# Fitting a minibinder to lipoate-protein ligase A

A protein surface that mixes hydrophobic side chains, charged groups and exposed backbone poses a chemical problem: a binder must cover the nonpolar parts without leaving polar groups stripped of water and short of partners. The site considered here, on bacterial lipoate-protein ligase A, presents such a mixture across helices, strands and loops. Its partner is a helical minibinder of 94 residues.

Target sequence: MKSWVENVTIKKYEDRSGLTGLKQGALVWTEVFLREVNRQSNTGILHFWPMDQTVILGMMDSQVAQLDKGLASIGQAGYSPIIRSLGGLAVVADEGILNVTLILPNPSGHKLDLRESYQVMVDLIAQALSDFPFEVVSGEVATSYCPGTYDLSIKGRKFAGLAQRIYQEAIAISAYISVSGNQVKRGQVVADFYAASFAPQAVSDRFPQVNPDSMANLSDLVGQALTVEDMKTRIERVLIENGSFLTTFYPSSDNMADFMAFGQTIKQSMEKYGI

Starting binder sequence: MDEDALLSEEDIRLVIERNRPKIERYVQAYSEKQGFDDEQTEFLLALVLDILRQLGVEAKEDGKTVAEFEALMKERLRDLFAGHDEVLALIARD

Predicted starting complex, target first:
Amino acid sequence: MKSWVENVTIKKYEDRSGLTGLKQGALVWTEVFLREVNRQSNTGILHFWPMDQTVILGMMDSQVAQLDKGLASIGQAGYSPIIRSLGGLAVVADEGILNVTLILPNPSGHKLDLRESYQVMVDLIAQALSDFPFEVVSGEVATSYCPGTYDLSIKGRKFAGLAQRIYQEAIAISAYISVSGNQVKRGQVVADFYAASFAPQAVSDRFPQVNPDSMANLSDLVGQALTVEDMKTRIERVLIENGSFLTTFYPSSDNMADFMAFGQTIKQSMEKYGI
Amino acid sequence: MDEDALLSEEDIRLVIERNRPKIERYVQAYSEKQGFDDEQTEFLLALVLDILRQLGVEAKEDGKTVAEFEALMKERLRDLFAGHDEVLALIARD
Repeated sequence: MKSWVENVTIKKYEDRSGLTGLKQGALVWTEVFLREVNRQSNTGILHFWPMDQTVILGMMDSQVAQLDKGLASIGQAGYSPIIRSLGGLAVVADEGILNVTLILPNPSGHKLDLRESYQVMVDLIAQALSDFPFEVVSGEVATSYCPGTYDLSIKGRKFAGLAQRIYQEAIAISAYISVSGNQVKRGQVVADFYAASFAPQAVSDRFPQVNPDSMANLSDLVGQALTVEDMKTRIERVLIENGSFLTTFYPSSDNMADFMAFGQTIKQSMEKYGI
Repeated sequence: MDEDALLSEEDIRLVIERNRPKIERYVQAYSEKQGFDDEQTEFLLALVLDILRQLGVEAKEDGKTVAEFEALMKERLRDLFAGHDEVLALIARD
């Protein structure tokens, strides 16, 4: 991690668009920030993007047998769907979920290795939790929602999933961290989405067989009242300790223009699926 | 609302609301220049409002007053539309 963030100016953006009715705003901001990092010298972005009562579908989820039934199940649970254009499967975001993306330039002439980029976020989260006497383990938790090689767990239960996106010389590494709230309900919402999408048949083997008990809130796993705000502070501290210069991101007119362009594309894509 | 008081979360909403007509004039003028339809114009307005709300949260955390936030917000609004002199000229006449 240190070689990726040492002496980098990291600009923090507290993105509230997912709370105020621009449900796709965080997805649009990711595209904007990838272009911004490509245009700037030695600059990264720390993007916090909370959402409320949202199921974030992956593109593969649009290929379930009966998407309309799955979407109805999400609505019946009190959630709203959005769909992201790349990688991964359904995840849940509501109060107590920390959604964070670190957007970084490729280090000085360093050849891009996707495993190294994922490891940046793994190390960041592990160092943010280093005061607890529990080991953060990376590795697939197969019955979790959106299972992947870089799932993070404590005591065998997943509390975070990772995703990444590359554009030219910029890398976005995202983490979906279950800090507090009702993780069993979140797991059940996703399990019900797949069940409804394939009923009366069994869920296809191409999609996760979600067991809500495979996942847990970080606060429960460490046995302390840990909040999203606590985790944000810990993440910022780790970046500073590893030599980053942390400051505030202020959107420019160029960023607004990019947001409008990518926002239109993403909105049209979601309309195709009745979302 | 006490202009010299430290900015509260409610004050962020009130300052943005009392400046809403100016914000909408910027958005409308830019949308007309870009050829945006009503849906795109509403989307731009939502974006600009989110950016200004976030500026307010940061101003509150920095211990700014209500008056200081309003000045920062007006400056930010102009900066967001920088490079569109026609838009800025229309707003300045009002």

All structures and changes in binding described here come from computation, with none measured in the laboratory. Each round makes one mutation in the parent sequence, meaning the best design so far.

## Round 1: Q54T

Q54T is predicted to be affinity-enhancing. In helix 2 of the binder, Gln54 rests against the target's Glu14. Thr54 instead lies against target Tyr13 and hydrogen-bonds to the backbone of Glu14, while binder Leu55 gains contact with target Tyr250. A shorter side chain may let the helix settle more closely against this strand. Q54T enters the parent sequence.

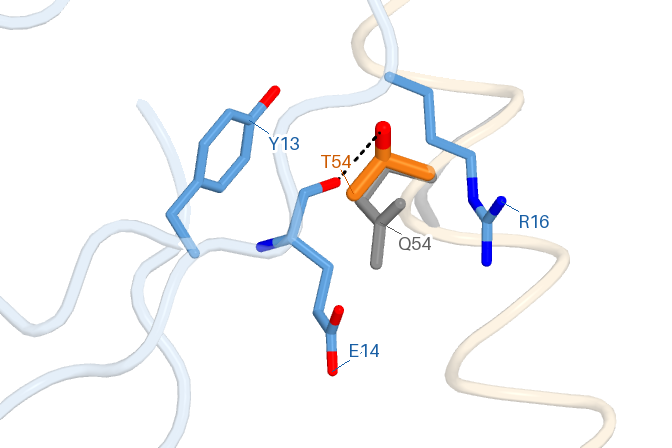
Q54T, with the old side chain in gray, the new one in orange, and target Tyr13, Glu14 and Arg16 in blue. In every panel, a dashed line is a polar contact in that particular model; only those that persist from model to model count as bonds in the text.

## Round 2: V57Q

For modelled binding to the target, V57Q is inconsequential. Valine and glutamine at this helix 2 position both lie against target Arg16, so the added amide appears to find no useful partner. Val57 stays.

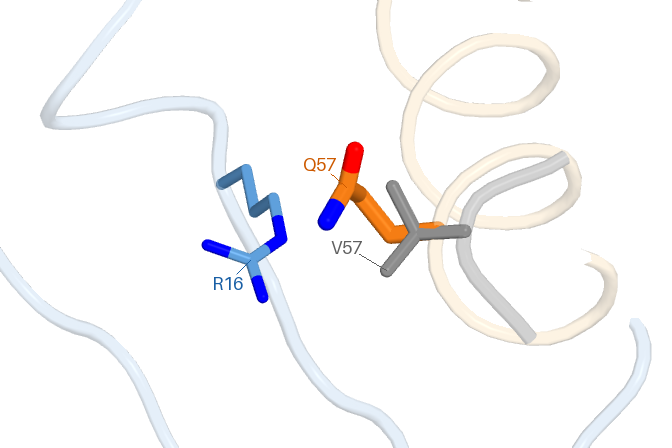
V57Q beside target Arg16.

## Round 3: D79E

The mutation D79E leaves the binder's predicted grip about as it was. Asp79, in helix 3, only grazes target Ser253, and glutamate does the same despite its extra methylene group. The parent sequence keeps Asp79.

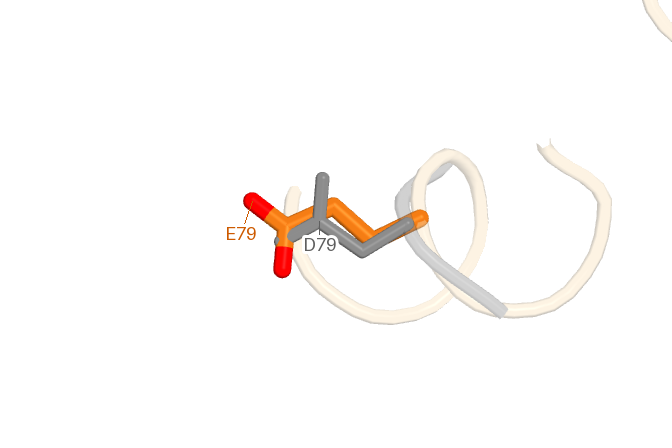
D79E, with no target residue near enough to be drawn.

## Round 4: E58H

In the prediction, the E58H mutant looks like an improvement. Glu58, in helix 2, makes only glancing contact with target Lys12, Glu14 and Thr248. His58 sits against these residues and Tyr13, and hydrogen-bonds to the Glu14 backbone. Nearby, binder Arg53 gains contact with target Thr20, while binder Thr54 now presses against Glu14 and hydrogen-bonds to the backbone of target Arg16.

The imidazole ring plausibly suits these strands because it combines a flat packing surface with hydrogen-bonding nitrogens. E58H is carried forward alongside Q54T.

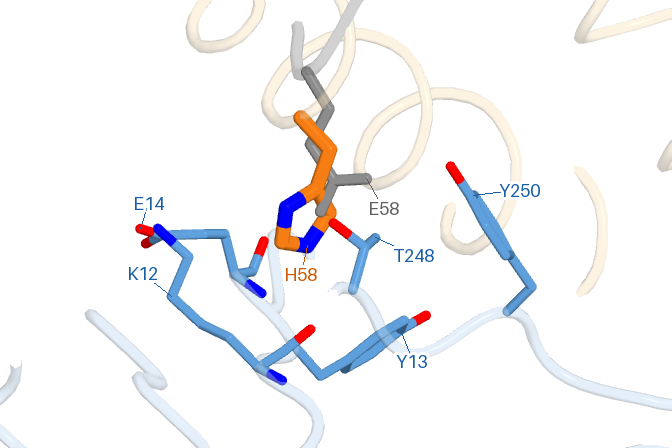
E58H among target Lys12, Tyr13, Glu14, Thr248 and Tyr250.

## Round 5: T54S

According to the prediction, the T54S variant binds about as well as the parent sequence. Thr54 touches target Tyr13 and Glu14 and bonds to the Arg16 backbone. Serine keeps the Tyr13 contact and bonds to the Glu14 backbone instead, suggesting that threonine's methyl group is dispensable. Thr54 is retained.

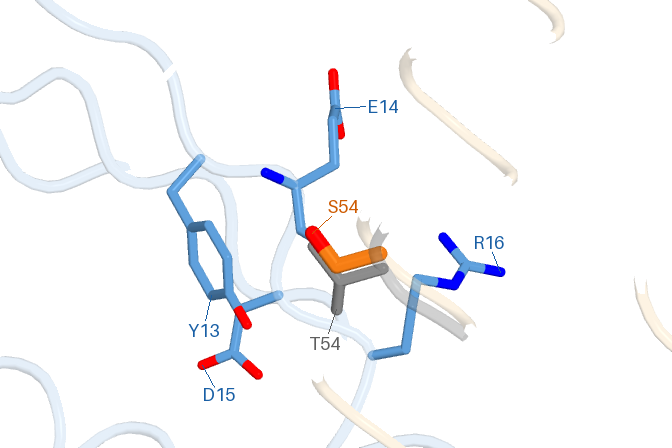
T54S with target Tyr13, Glu14, Asp15 and Arg16.

## Round 6: L80A

The result for L80A is much poorer predicted binding. Leu80, in helix 3, spans target Pro251 and Met256, whereas alanine reaches only Met256. Binder Tyr30 and Leu44 also lose contact with that methionine, although binder Ile51 gains it. Removing most of the leucine side chain probably leaves this hydrophobic patch underfilled and disturbs the packing around it. Leu80 stays.

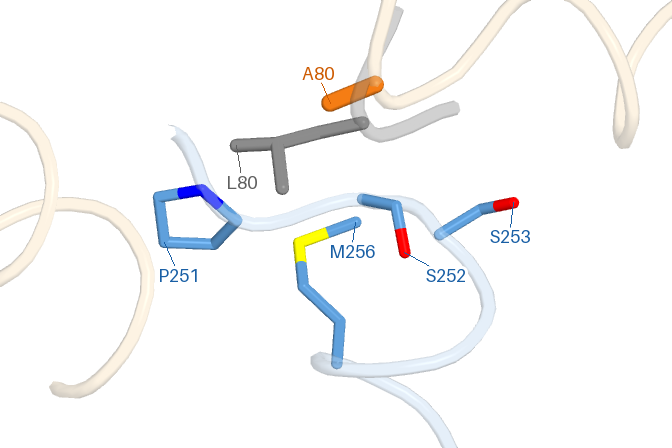
L80A with target Pro251, Ser252, Ser253 and Met256.

## Round 7: Y30I

Y30I is computed to be affinity-neutral. Tyr30 reaches from helix 1 to target Met256, while isoleucine makes no consistent contact with the target. The tyrosine's contribution seems small, perhaps because other binder residues also cover Met256. The mutation is not adopted.

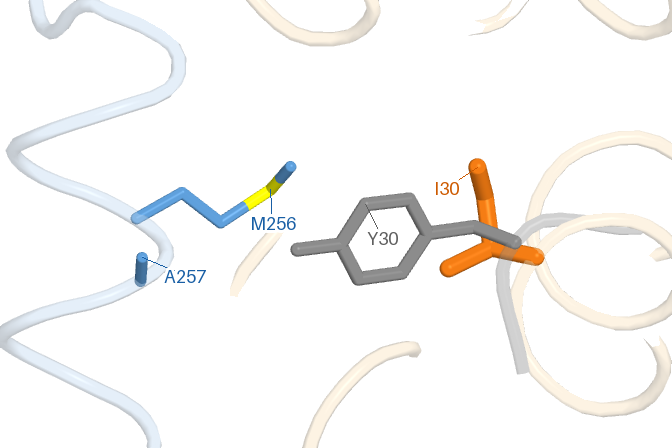
Y30I near target Met256 and Ala257.

## Round 8: T54I

For predicted binding, T54I makes little difference. Isoleucine cannot form threonine's hydrogen bond to the backbone of target Arg16, but it extends the packing from Tyr13 and Glu14 to Asp15 and Arg16. Elsewhere, binder Asp50, Arg53 and Glu61 lose their respective contacts with target Ser17, Thr20 and Glu14. Broader packing may offset these losses, and a hydroxyl at position 54 appears optional. The parent sequence keeps threonine.

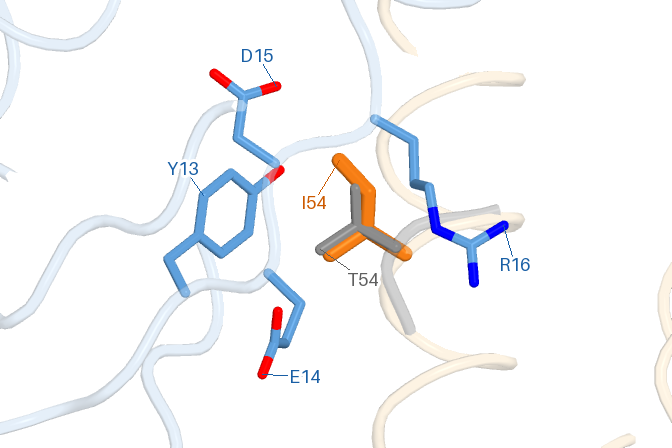
T54I alongside target Tyr13, Glu14, Asp15 and Arg16.

## Round 9: A46F

When the binder is altered by A46F, its modelled grip is essentially unchanged. Ala46, in helix 2, already touches target Leu22, and the much larger phenylalanine finds no additional partner. Ala46 remains.

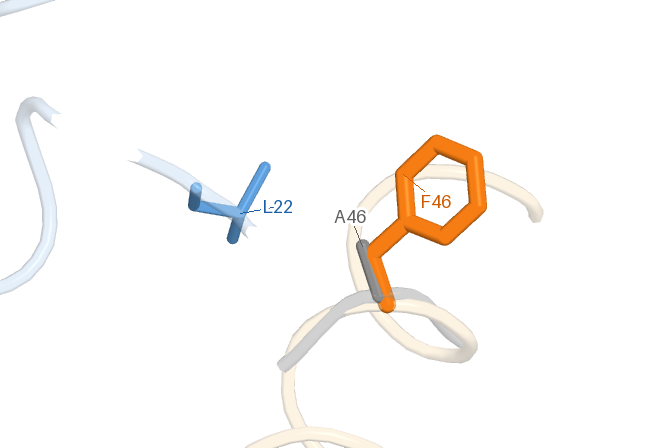
A46F next to target Leu22.

## Round 10: H58D

The H58D mutant looks like a step backward in the prediction. Aspartate forms a salt bridge with target Arg16, but gives up histidine's packing against Lys12, Tyr13, Glu14 and Thr248 and its bond to the Glu14 backbone. The contacts that binder Arg53 and Thr54 gain in round 4 also disappear.

An ion pair apparently cannot replace the ring's fit against the strands, and both acidic residues tried here rank below histidine. His58 is kept.

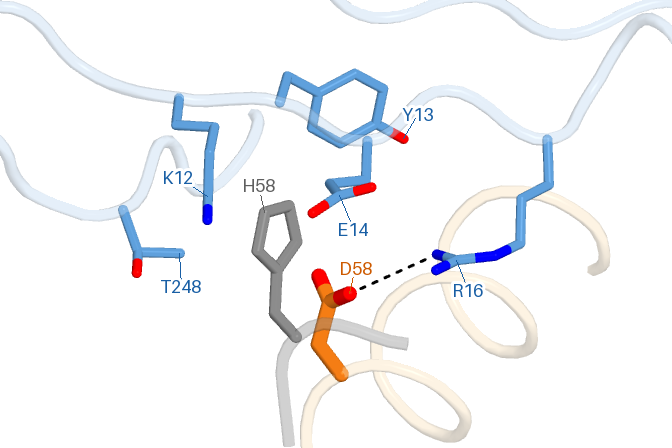
H58D among target Lys12, Tyr13, Glu14, Arg16 and Thr248.

## Round 11: D50H

The D50H variant is predicted to bind much like the parent sequence. Asp50, in helix 2, touches target Ser17 and hydrogen-bonds to Thr20. Histidine preserves a bond to Thr20 and lies against Thr20 and Leu22, while binder Arg53 loses its Thr20 contact. The exchange seems roughly even, and Asp50 stays.

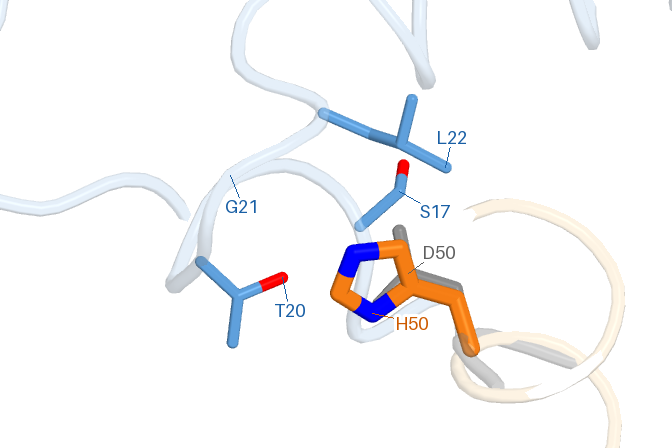
D50H with target Ser17, Thr20, Gly21 and Leu22.

## Round 12: V57H

On balance, V57H leaves computed binding unaffected. In the current parent sequence, Val57 touches target Glu14 and Arg16. Histidine keeps these contacts and adds a hydrogen bond to Glu14, but binder Thr54 and Glu61 cease to pack against that residue. The gain may be cancelled by the neighbours' losses. Val57 is retained.

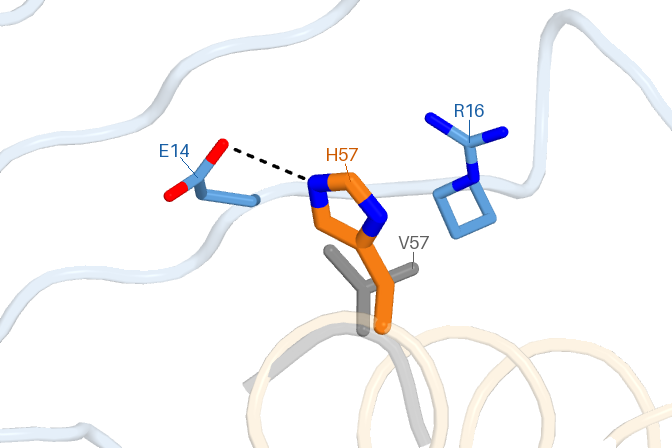
V57H beside target Glu14 and Arg16.

## Round 13: Y30W

The prediction classes Y30W as affinity-neutral. Tryptophan rests against target Met256 just as tyrosine does, and its larger ring system reaches nothing new. Tyr30 remains.

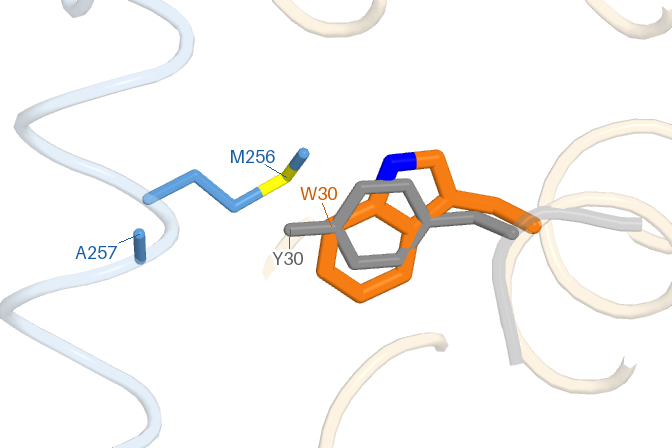
Y30W near target Met256 and Ala257.

## Round 14: R76Q

For predicted binding to the target, R76Q is beneficial. Arg76, in helix 3, lies against target Tyr250. Glutamine trades that contact for a hydrogen bond to the backbone of Pro251. Proline's backbone offers a carbonyl acceptor, which the shorter, neutral amide may be better placed to meet. R76Q joins the parent sequence.

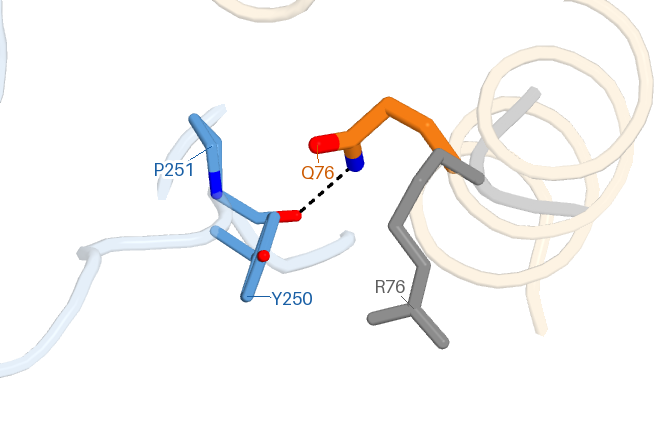
R76Q with target Tyr250 and Pro251.

## The design combining Q54T, E58H and R76Q

The best design of the series carries Q54T, E58H and R76Q. It ranks far above the starting design, and its interface is predicted with confidence.

Final binder sequence: MDEDALLSEEDIRLVIERNRPKIERYVQAYSEKQGFDDEQTEFLLALVLDILRTLGVHAKEDGKTVAEFEALMKEQLRDLFAGHDEVLALIARD

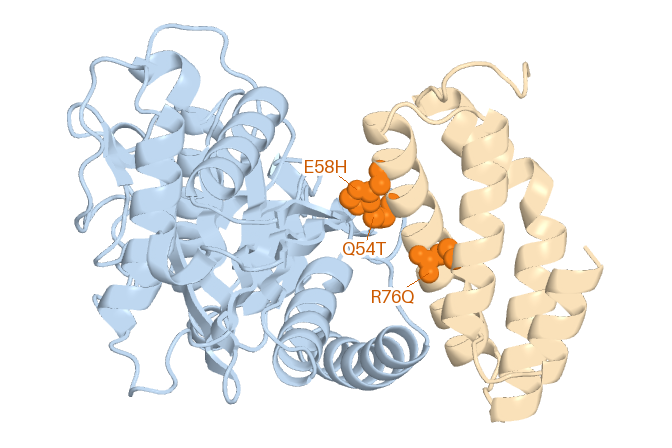
The whole final complex, with the target in pale blue, the binder in pale orange, and the side chains changed by Q54T, E58H and R76Q as orange spheres.

## What this target wants from a binder

The predictions favor a well-filled hydrophobic core. Binder Phe43, Leu44, Leu47, Ile51, Leu80 and Phe81 together cover target Leu22, Trp29, Pro251, Met256, Phe259 and Met260. Of these binder positions only 80 is varied, and there leucine is strongly preferred to alanine. At the edges, binder Glu39 and Glu61 form salt bridges with target Lys267 and Lys12, respectively, although their value is untested.

Around the core, the predictions favor side chains that fit closely against the target's strands and loops. Binder position 58 does best with histidine, which packs and also bonds to backbone, and position 76 prefers a backbone-bonding glutamine to arginine. Position 54 appears to suit a side chain shorter than glutamine, with threonine, serine and isoleucine performing alike.

Binder positions 30, 46, 50, 57 and 79 tolerate the mutations tried without benefiting, so added bulk or another hydrogen bond is not enough in itself. The changes to avoid, as judged by predicted binding, are cutting Leu80 back to alanine and placing an acidic residue at position 58, even one that gains a salt bridge.